User: The target is a bacterial CRISPR type III-associated protein domain-containing protein.

Target sequence: MSQNQFIQIELLSDAAFSRGEGTAGVVDVEVEHDQWGLPFLGGKTIRGLLRDSWLSMGPCFPDLSQTALRVFGPEADCDECSILRIGDGVVDDETKQWIQAAETRENHPVSPAAVLEALTDIRRQTSEDRRTGAPARTTLRAVRVIVRGLTLRAPLHWLADPSAEDVRCLSLALLATRHAGLGRNRGRGHIRLTLDGDLEKTRRAAKGGAA

Starting binder: MNVDNYSFLEAIEAIEAFLNSGKQYTADEYADVLDAAYRAYDRVPAAPKTEENEDILDRLMRAFRILYLFIELAR

Structure prediction before any mutation:
Amino acid sequence: MSQNQFIQIELLSDAAFSRGEGTAGVVDVEVEHDQWGLPFLGGKTIRGLLRDSWLSMGPCFPDLSQTALRVFGPEADCDECSILRIGDGVVDDETKQWIQAAETRENHPVSPAAVLEALTDIRRQTSEDRRTGAPARTTLRAVRVIVRGLTLRAPLHWLADPSAEDVRCLSLALLATRHAGLGRNRGRGHIRLTLDGDLEKTRRAAKGGAA
Amino acid sequence: MNVDNYSFLEAIEAIEAFLNSGKQYTADEYADVLDAAYRAYDRVPAAPKTEENEDILDRLMRAFRILYLFIELAR
């Protein structure tokens, strides 16, 4: 039985995993999506979120400081300094295969744009003035968001078999990480991360018990 | 925890004092403080974007992570 194979990412609210530029004629802020129109969360972003959470809570677990270096690496841009590789958070294989079949069929193929539109919504919002906190004087901006309820999975690749402490360190970070993407002050980006999609396994590992 | 009459700084200091008390609390007690953290967070759009307030926001984000973790550990 394979253990510790993926992080499940549940979107508990709408989420804006933005790619840094818009889509001309459609939105001013676009979400990252693949060639099939399926939204995703980049593996480097997931690692960064977990590392940020560990930096916040690490003083509560000083005995795990060396383990955290082993699992997450000493710096965000040094993937090869750790035993854990985190892939992109993508829809599960069954869902992706169904979408790919729908997009490649001869009769009435579904477009990638239609898939993206089915999984997202467009919100119009003001920009905030960072100095005052008041909305900026600019016009409303169109921002795409991924709708609540989507589940993503990020595969894990362990370059060495994880110890119980390695899994504990990861599980603590998973439980602490409840937000990703833009617009937290607008109620966006609330997520739940679990090891192998199993919240109770994640809690047990985080407590230092058998996963 | 009621932070409605606290300044932004006072609210984060109260949350941090709770977390740094050395006590272990029930999940419901941590959740009550999480609610206070959200009420403090609701004030962010109206707060001036000073260096001090950005630091307080960073501290609040750290508190959220710790509170979410401790709720799960206390269950």
């Amino acid at each position: 039985m394979s253990q510790n194979q993926f992080i499940q990412i549940e979107l508990l609210s709408d989420a804006a995993f933005s790619r840094g530029e818009g889509t001309a004629g459609v939105v001013d802020v676009e979400v990252e999506h693949d060639q099939w129109g399926l939204p995703f969360l980049g593996g480097k972003t997931i690692r960064g979120l977990l590392r940020d959470s560990w930096l916040s809570m690490g003083p509560c677990f000083p005995d795990l400081s060396q383990t955290a270096l082993r699992v997450f690496g000493p710096e965000a841009d040094c993937d090869e300094c750790s035993i854990l590789r985190i892939g992109d958070g993508v829809v599960d294989d069954e869902t992706k295969q169904w979408i790919q079949a729908a997009e490649t069929r001869e009769n009435h193929p579904v477009s990638p744009a239609a898939v993206l539109e089915a999984l997202t919504d467009i919100r119009r919002q003001t920009s905030e003035d960072r100095r005052t906190g008041a909305p900026a004087r600019t016009t409303l901006r169109a921002v795409r968001v991924i709708v609540r309820g989507l589940t993503l999975r990020a595969p894990l690749h362990w370059l060495a078999d994880p110890s119980a402490e390695d899994v504990r360190c990861l599980s603590l970070a998973l439980l602490a990480t409840r937000h990703a993407g833009l617009g937290r002050n607008r109620g966006r980006g609330h997520i739940r991360l679990t090891l192998d999609g199993d919240l109770e396994k994640t809690r047990r590992a985080a407590k230092g018990g058998a996963a | 925890m009621n932070v409605d009459n606290y300044s932004f700084l006072e609210a984060i200091e109260a949350i941090e004092a709770f977390l740094n008390s050395g006590k272990q609390y029930t999940a419901d007690e941590y959740a009550d403080v999480l609610d206070a953290a959200y009420r403090a967070y609701d004030r962010v759009p109206a707060a001036p974007k000073t260096e001090e307030n950005e630091d307080i926001l960073d501290r609040l984000m750290r508190a959220f992570r710790i509170l979410y973790l401790f709720i799960e550990l206390a269950r």

Every structure and effect here is a prediction, with no binding measurements behind it. What does the binder mutation L73N do in the first round?

Expert: L73, in the binder's third helix, rests against target L172 and A206. The variant ranks far worse, and the model cannot place it reliably on the target. A polar amide probably makes a poor substitute for leucine on this hydrophobic patch. The start remains the working design.

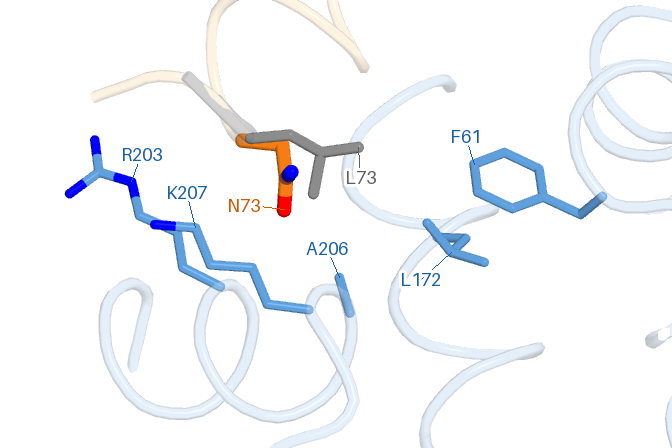
L73N near target L172 and A206, with the old side chain gray, the new one orange and target residues blue. Only one of the repeated predictions is pictured each time, with dashes for its possible hydrogen bonds; the text counts only contacts that most of the models share.

User: What about E72W, next door?

Expert: Binder E72 lies against target L175 and forms a salt bridge with R203. Predicted affinity falls steeply with tryptophan, and no dependable complex emerges. Losing the charge pair is a likely cause, though the added bulk may also matter.

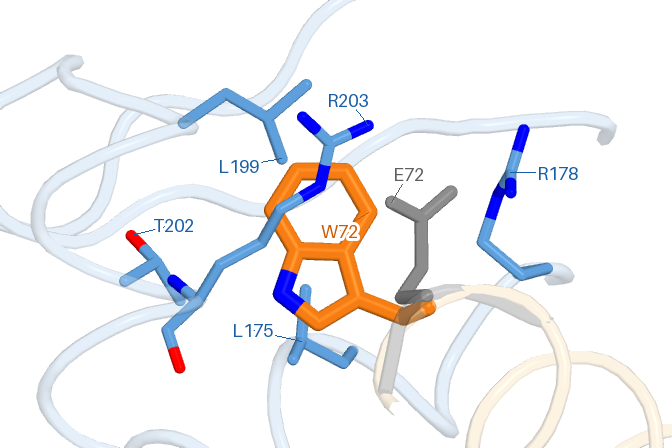
E72W beside target L175, R178 and R203.

User: How does P45Q/R65Q/E72N fare?

Expert: P45, in the binder's second helix, grazes target G133. R65, in the third, lies along target D52, S53 and S56, hydrogen bonding to S56, while E72 pairs with target R203. By the model, this variant is much less likely to bind, and its placement is uncertain. The neutral amides may give up both polar anchors, but their effects cannot be separated.

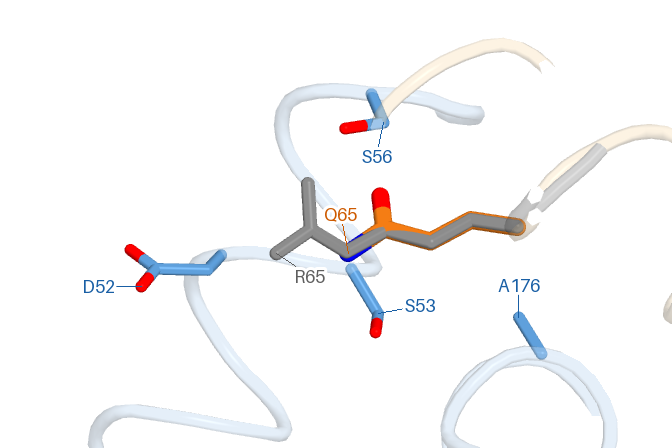
R65Q with target D52, S53, S56 and A176.

User: And a charge reversal, K49E?

Expert: K49, in a binder loop, contacts target R131 and G133 and shares a backbone hydrogen bond with R131. The ranking is about the same. Glutamate only brushes target R130, which suggests that the old loop contacts contribute little. The working design keeps K49.

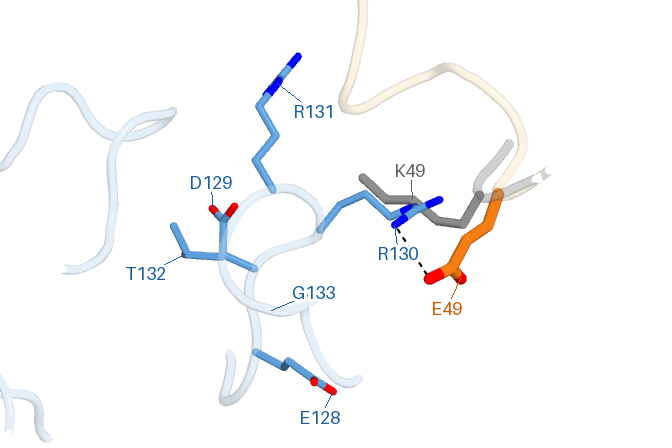
K49E beside the target stretch from E128 to G133.

User: What happens with P45L/P48Q/E72W?

Expert: Binder P45 skims target G133, loop residue P48 skims target R131 and T132, and E72 holds the salt bridge. The combination ranks far worse, with no trustworthy binding position. E72W alone does similar damage, so this says little about the prolines.

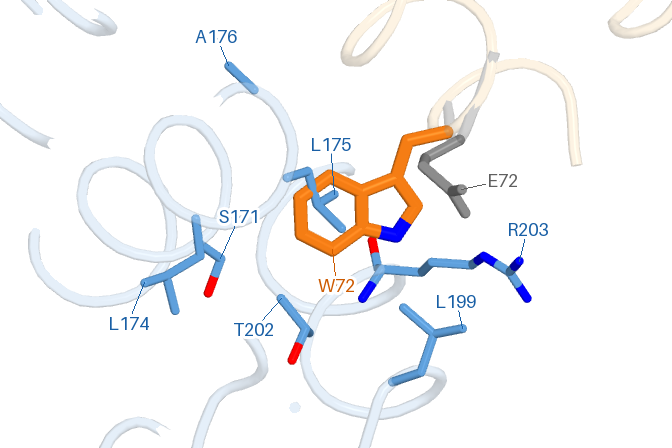
E72W among target L175, L199, T202 and R203.

User: What does A47L/F70N/E72R do?

Expert: Binder loop residue A47 lightly touches target T132 and G133. In the third helix, F70 leans on target C60, and E72 on target L175 and R203. Predicted affinity falls sharply, and the model finds no convincing arrangement. Arginine may repel target R203, and asparagine removes a hydrophobic ring, but this round isolates neither.

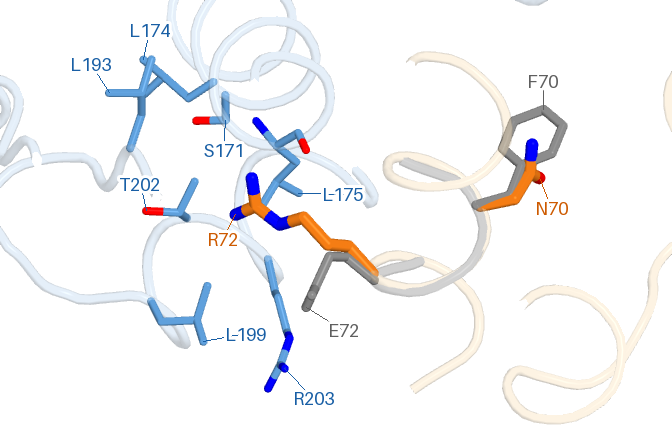
E72R and F70N, with target residues including L175 and R203.

User: And Y41Q/F64W/E72W?

Expert: Y41, in the binder's second helix, sits against target R184 and N185. F64, in the third, just reaches target R184, and E72 pairs with target R203. This variant ranks far worse and has no reliable docked structure. E72W could account for that by itself, leaving the other two mutations unjudged.

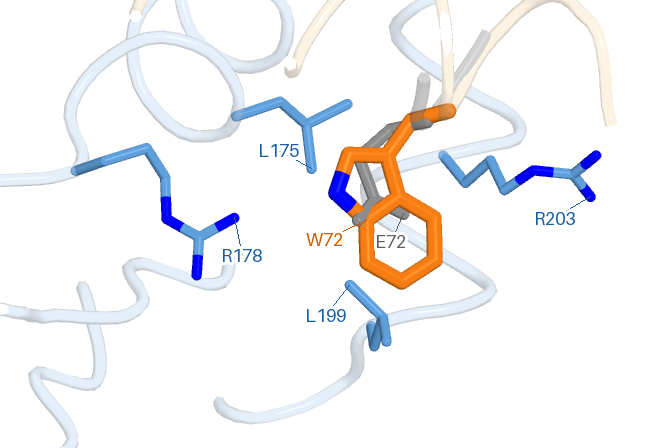
E72W with target L175, R178, L199 and R203.

User: What about R65F alone?

Expert: Binder R65 runs along target D52, S53 and S56, with its hydrogen bond to S56. Binding becomes much less likely, by the model, and the new contacts are uncertain. Phenylalanine has neither a positive charge nor a side-chain hydrogen bond donor, so it probably suits this polar, acidic patch poorly. The working design is still the start.

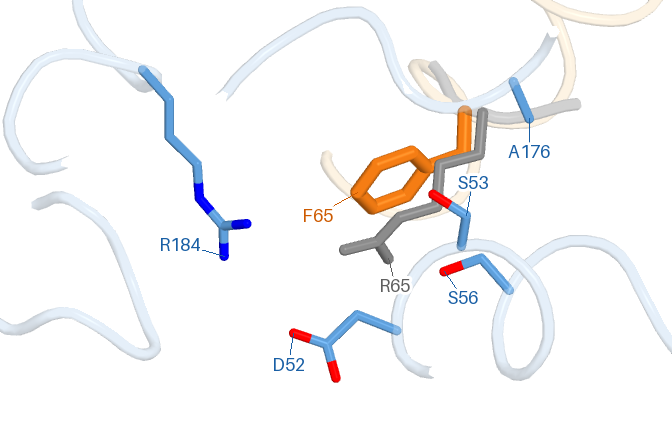
R65F near target D52, S53 and S56.

User: How does D58S/Y68H/L69V compare?

Expert: All three sit in the binder's third helix. D58 has no consistent target contact, Y68 rests on target R178, and L69 nestles among target M57, F61, L172, L175 and A176. The variant ranks better and becomes the working design.

H68 stays against target R178 and adds a hydrogen bond to it. V69 keeps all of leucine's partners except L172, and S58 has no steady partner. Elsewhere, binder R65, E72 and L73 gain packing against target A176, R203 and F61, respectively. Smaller side chains may let the helix settle more closely, though no single mutation can take the credit.

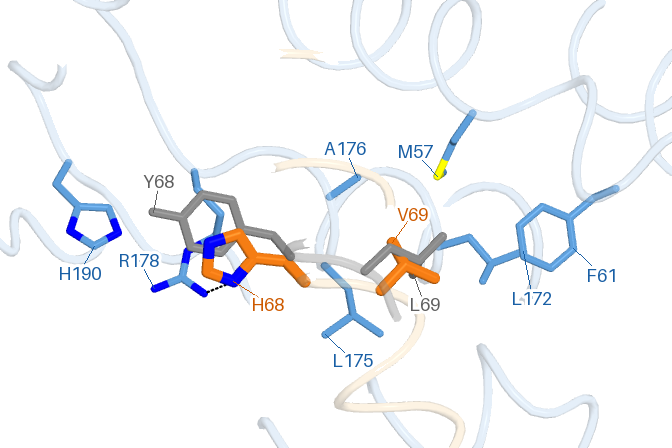
L69V and Y68H with target M57, F61, L175, A176 and R178.

User: What does E72R do on that background?

Expert: Binder E72 now packs against target L175 and R203, retaining its salt bridge. Predicted affinity falls a long way, and the binder has no well-defined position. The likely reason is that an attractive pair becomes two neighbouring positive charges. E72 stays.

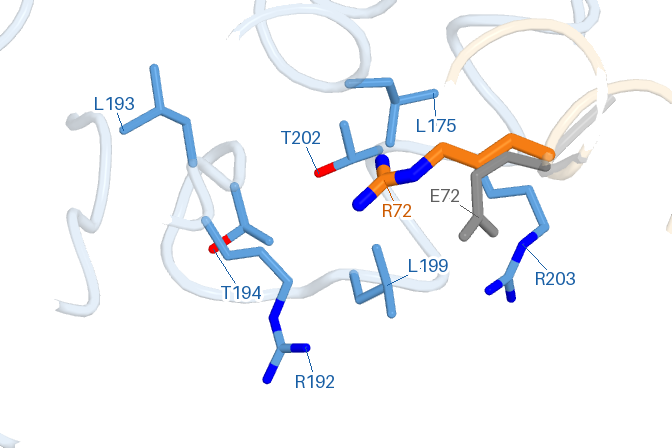
E72R near target L175, R192 and R203.

User: And V69E?

Expert: Binder V69 sits among target M57, F61, L175 and A176. Glutamate ranks far worse, leaving no credible complex to inspect. This pocket accepts leucine or valine, so the cost probably comes from burying a charge among nonpolar side chains. V69 is retained.

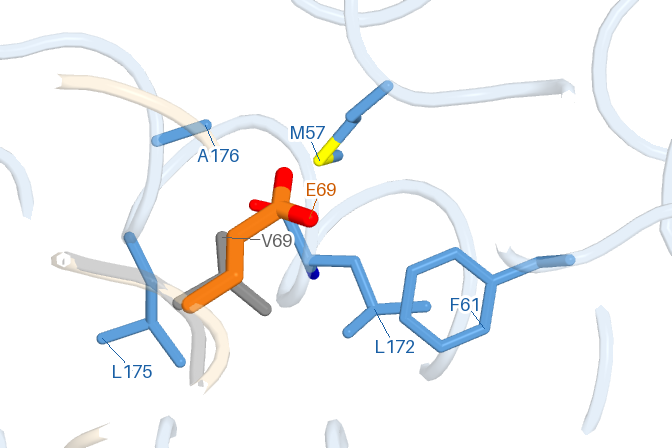
V69E amid target M57, F61, L172, L175 and A176.

User: What comes of A46G?

Expert: A46, in the binder's second helix, makes no lasting contact with the target. Predicted affinity is essentially unchanged. Glycine makes none either, consistent with a position that matters little to the interface. The working design keeps alanine.

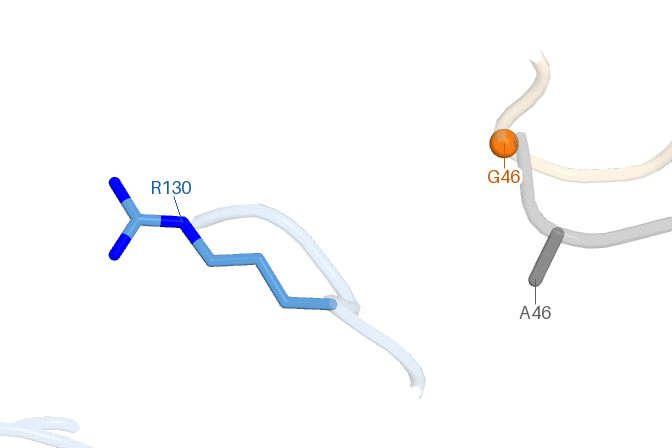
A46G shown with target R130.

User: How about E72Y?

Expert: The binder's glutamate contacts target L175 and pairs with R203. With tyrosine, the model rates binding as far less likely and gives no secure placement. A hydroxyl can hydrogen bond, but tyrosine lacks the negative charge, as do tryptophan, asparagine and arginine. That shared loss points to the salt bridge, and E72 stays.

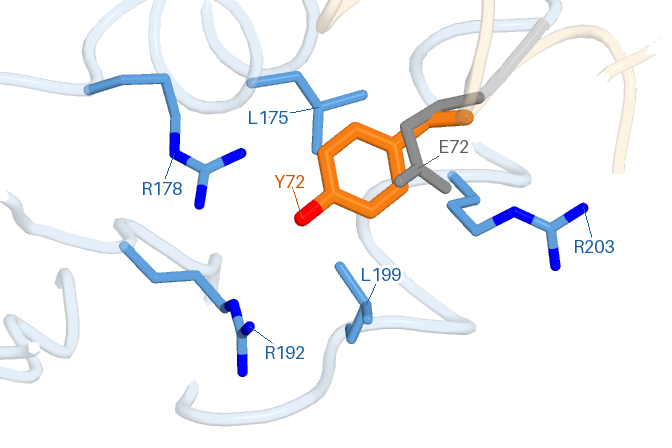
E72Y beside target L175, R178 and R203.

User: What is the effect of P45D?

Expert: In the working design, P45 of the second helix only grazes target R186. Predicted affinity rises, and the mutation is carried forward. D45 forms a salt bridge with target R186, and binder Y38 gains a hydrogen bond to target H179. An acidic side chain plausibly complements this arginine-rich target loop.

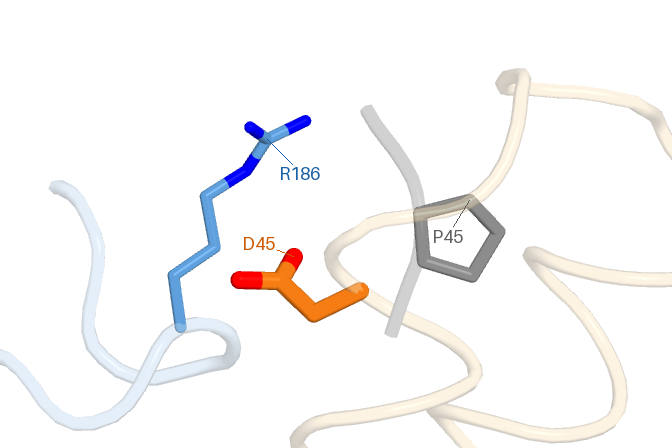
P45D next to target R186.

User: And K49P?

Expert: Binder loop residue K49 now lies near target R186, positive beside positive. Proline ranks better and joins the working design. It lightly touches target E128, G133 and R184, while binder Y41 gains a hydrogen bond to the backbone of target G183. Relief of repulsion may help, but K49E also removes the positive charge and makes no difference on the starting background. Proline's restriction of the loop's shape, or the changed surroundings, may therefore matter too.

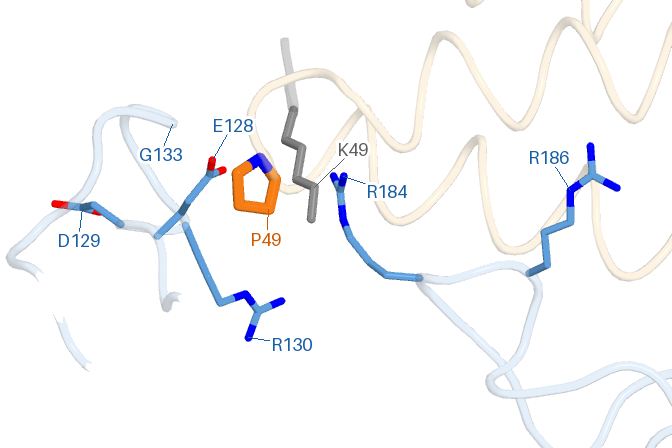
K49P with target E128, G133, R184 and R186.

User: Which design ranks best overall?

Expert: The one carrying P45D/K49P/D58S/Y68H/L69V, which ranks far better than the start and has a confidently predicted interface.

Its sequence: MNVDNYSFLEAIEAIEAFLNSGKQYTADEYADVLDAAYRAYDRVDAAPPTEENEDILSRLMRAFRILHVFIELAR

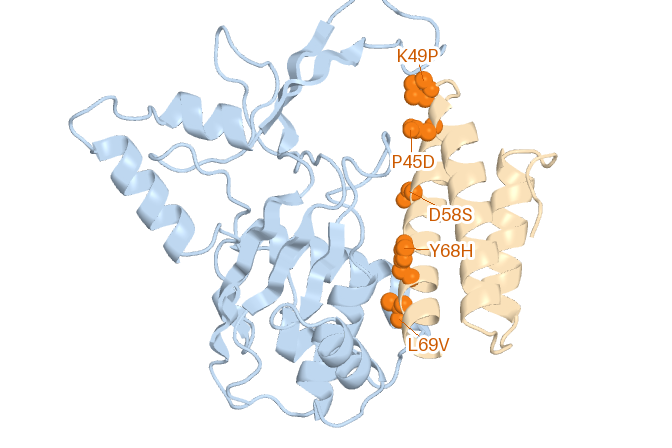
The whole final complex, with the target pale blue, the binder pale orange and side chains that differ from the start as orange spheres.

User: What does this target want from a binder?

Expert: The predictions favor a third helix with a hydrophobic face and charged anchors. Binder V69 meets target F61, L175 and A176, and binder L73 meets target F61, L172, A206 and K207. Alongside them, I66 and F70 cover target M57, C60 and F61. The anchors are E72, paired with target R203, and R65, hydrogen bonded to target S56. Binder H68 rests on target R178, though its own contribution is not isolated.

Near the target's basic loop, they favor an acid at binder position 45 and proline at 49. In the final model, binder D45 pairs with target R184 rather than R186, and binder E54 also pairs with R184. Binder Y38 and Y41 add hydrogen bonds to target H179 and G183.

The predictions argue against losing the negative charge at binder position 72, placing phenylalanine at 65, burying a charge at 69 or putting a polar side chain at 73.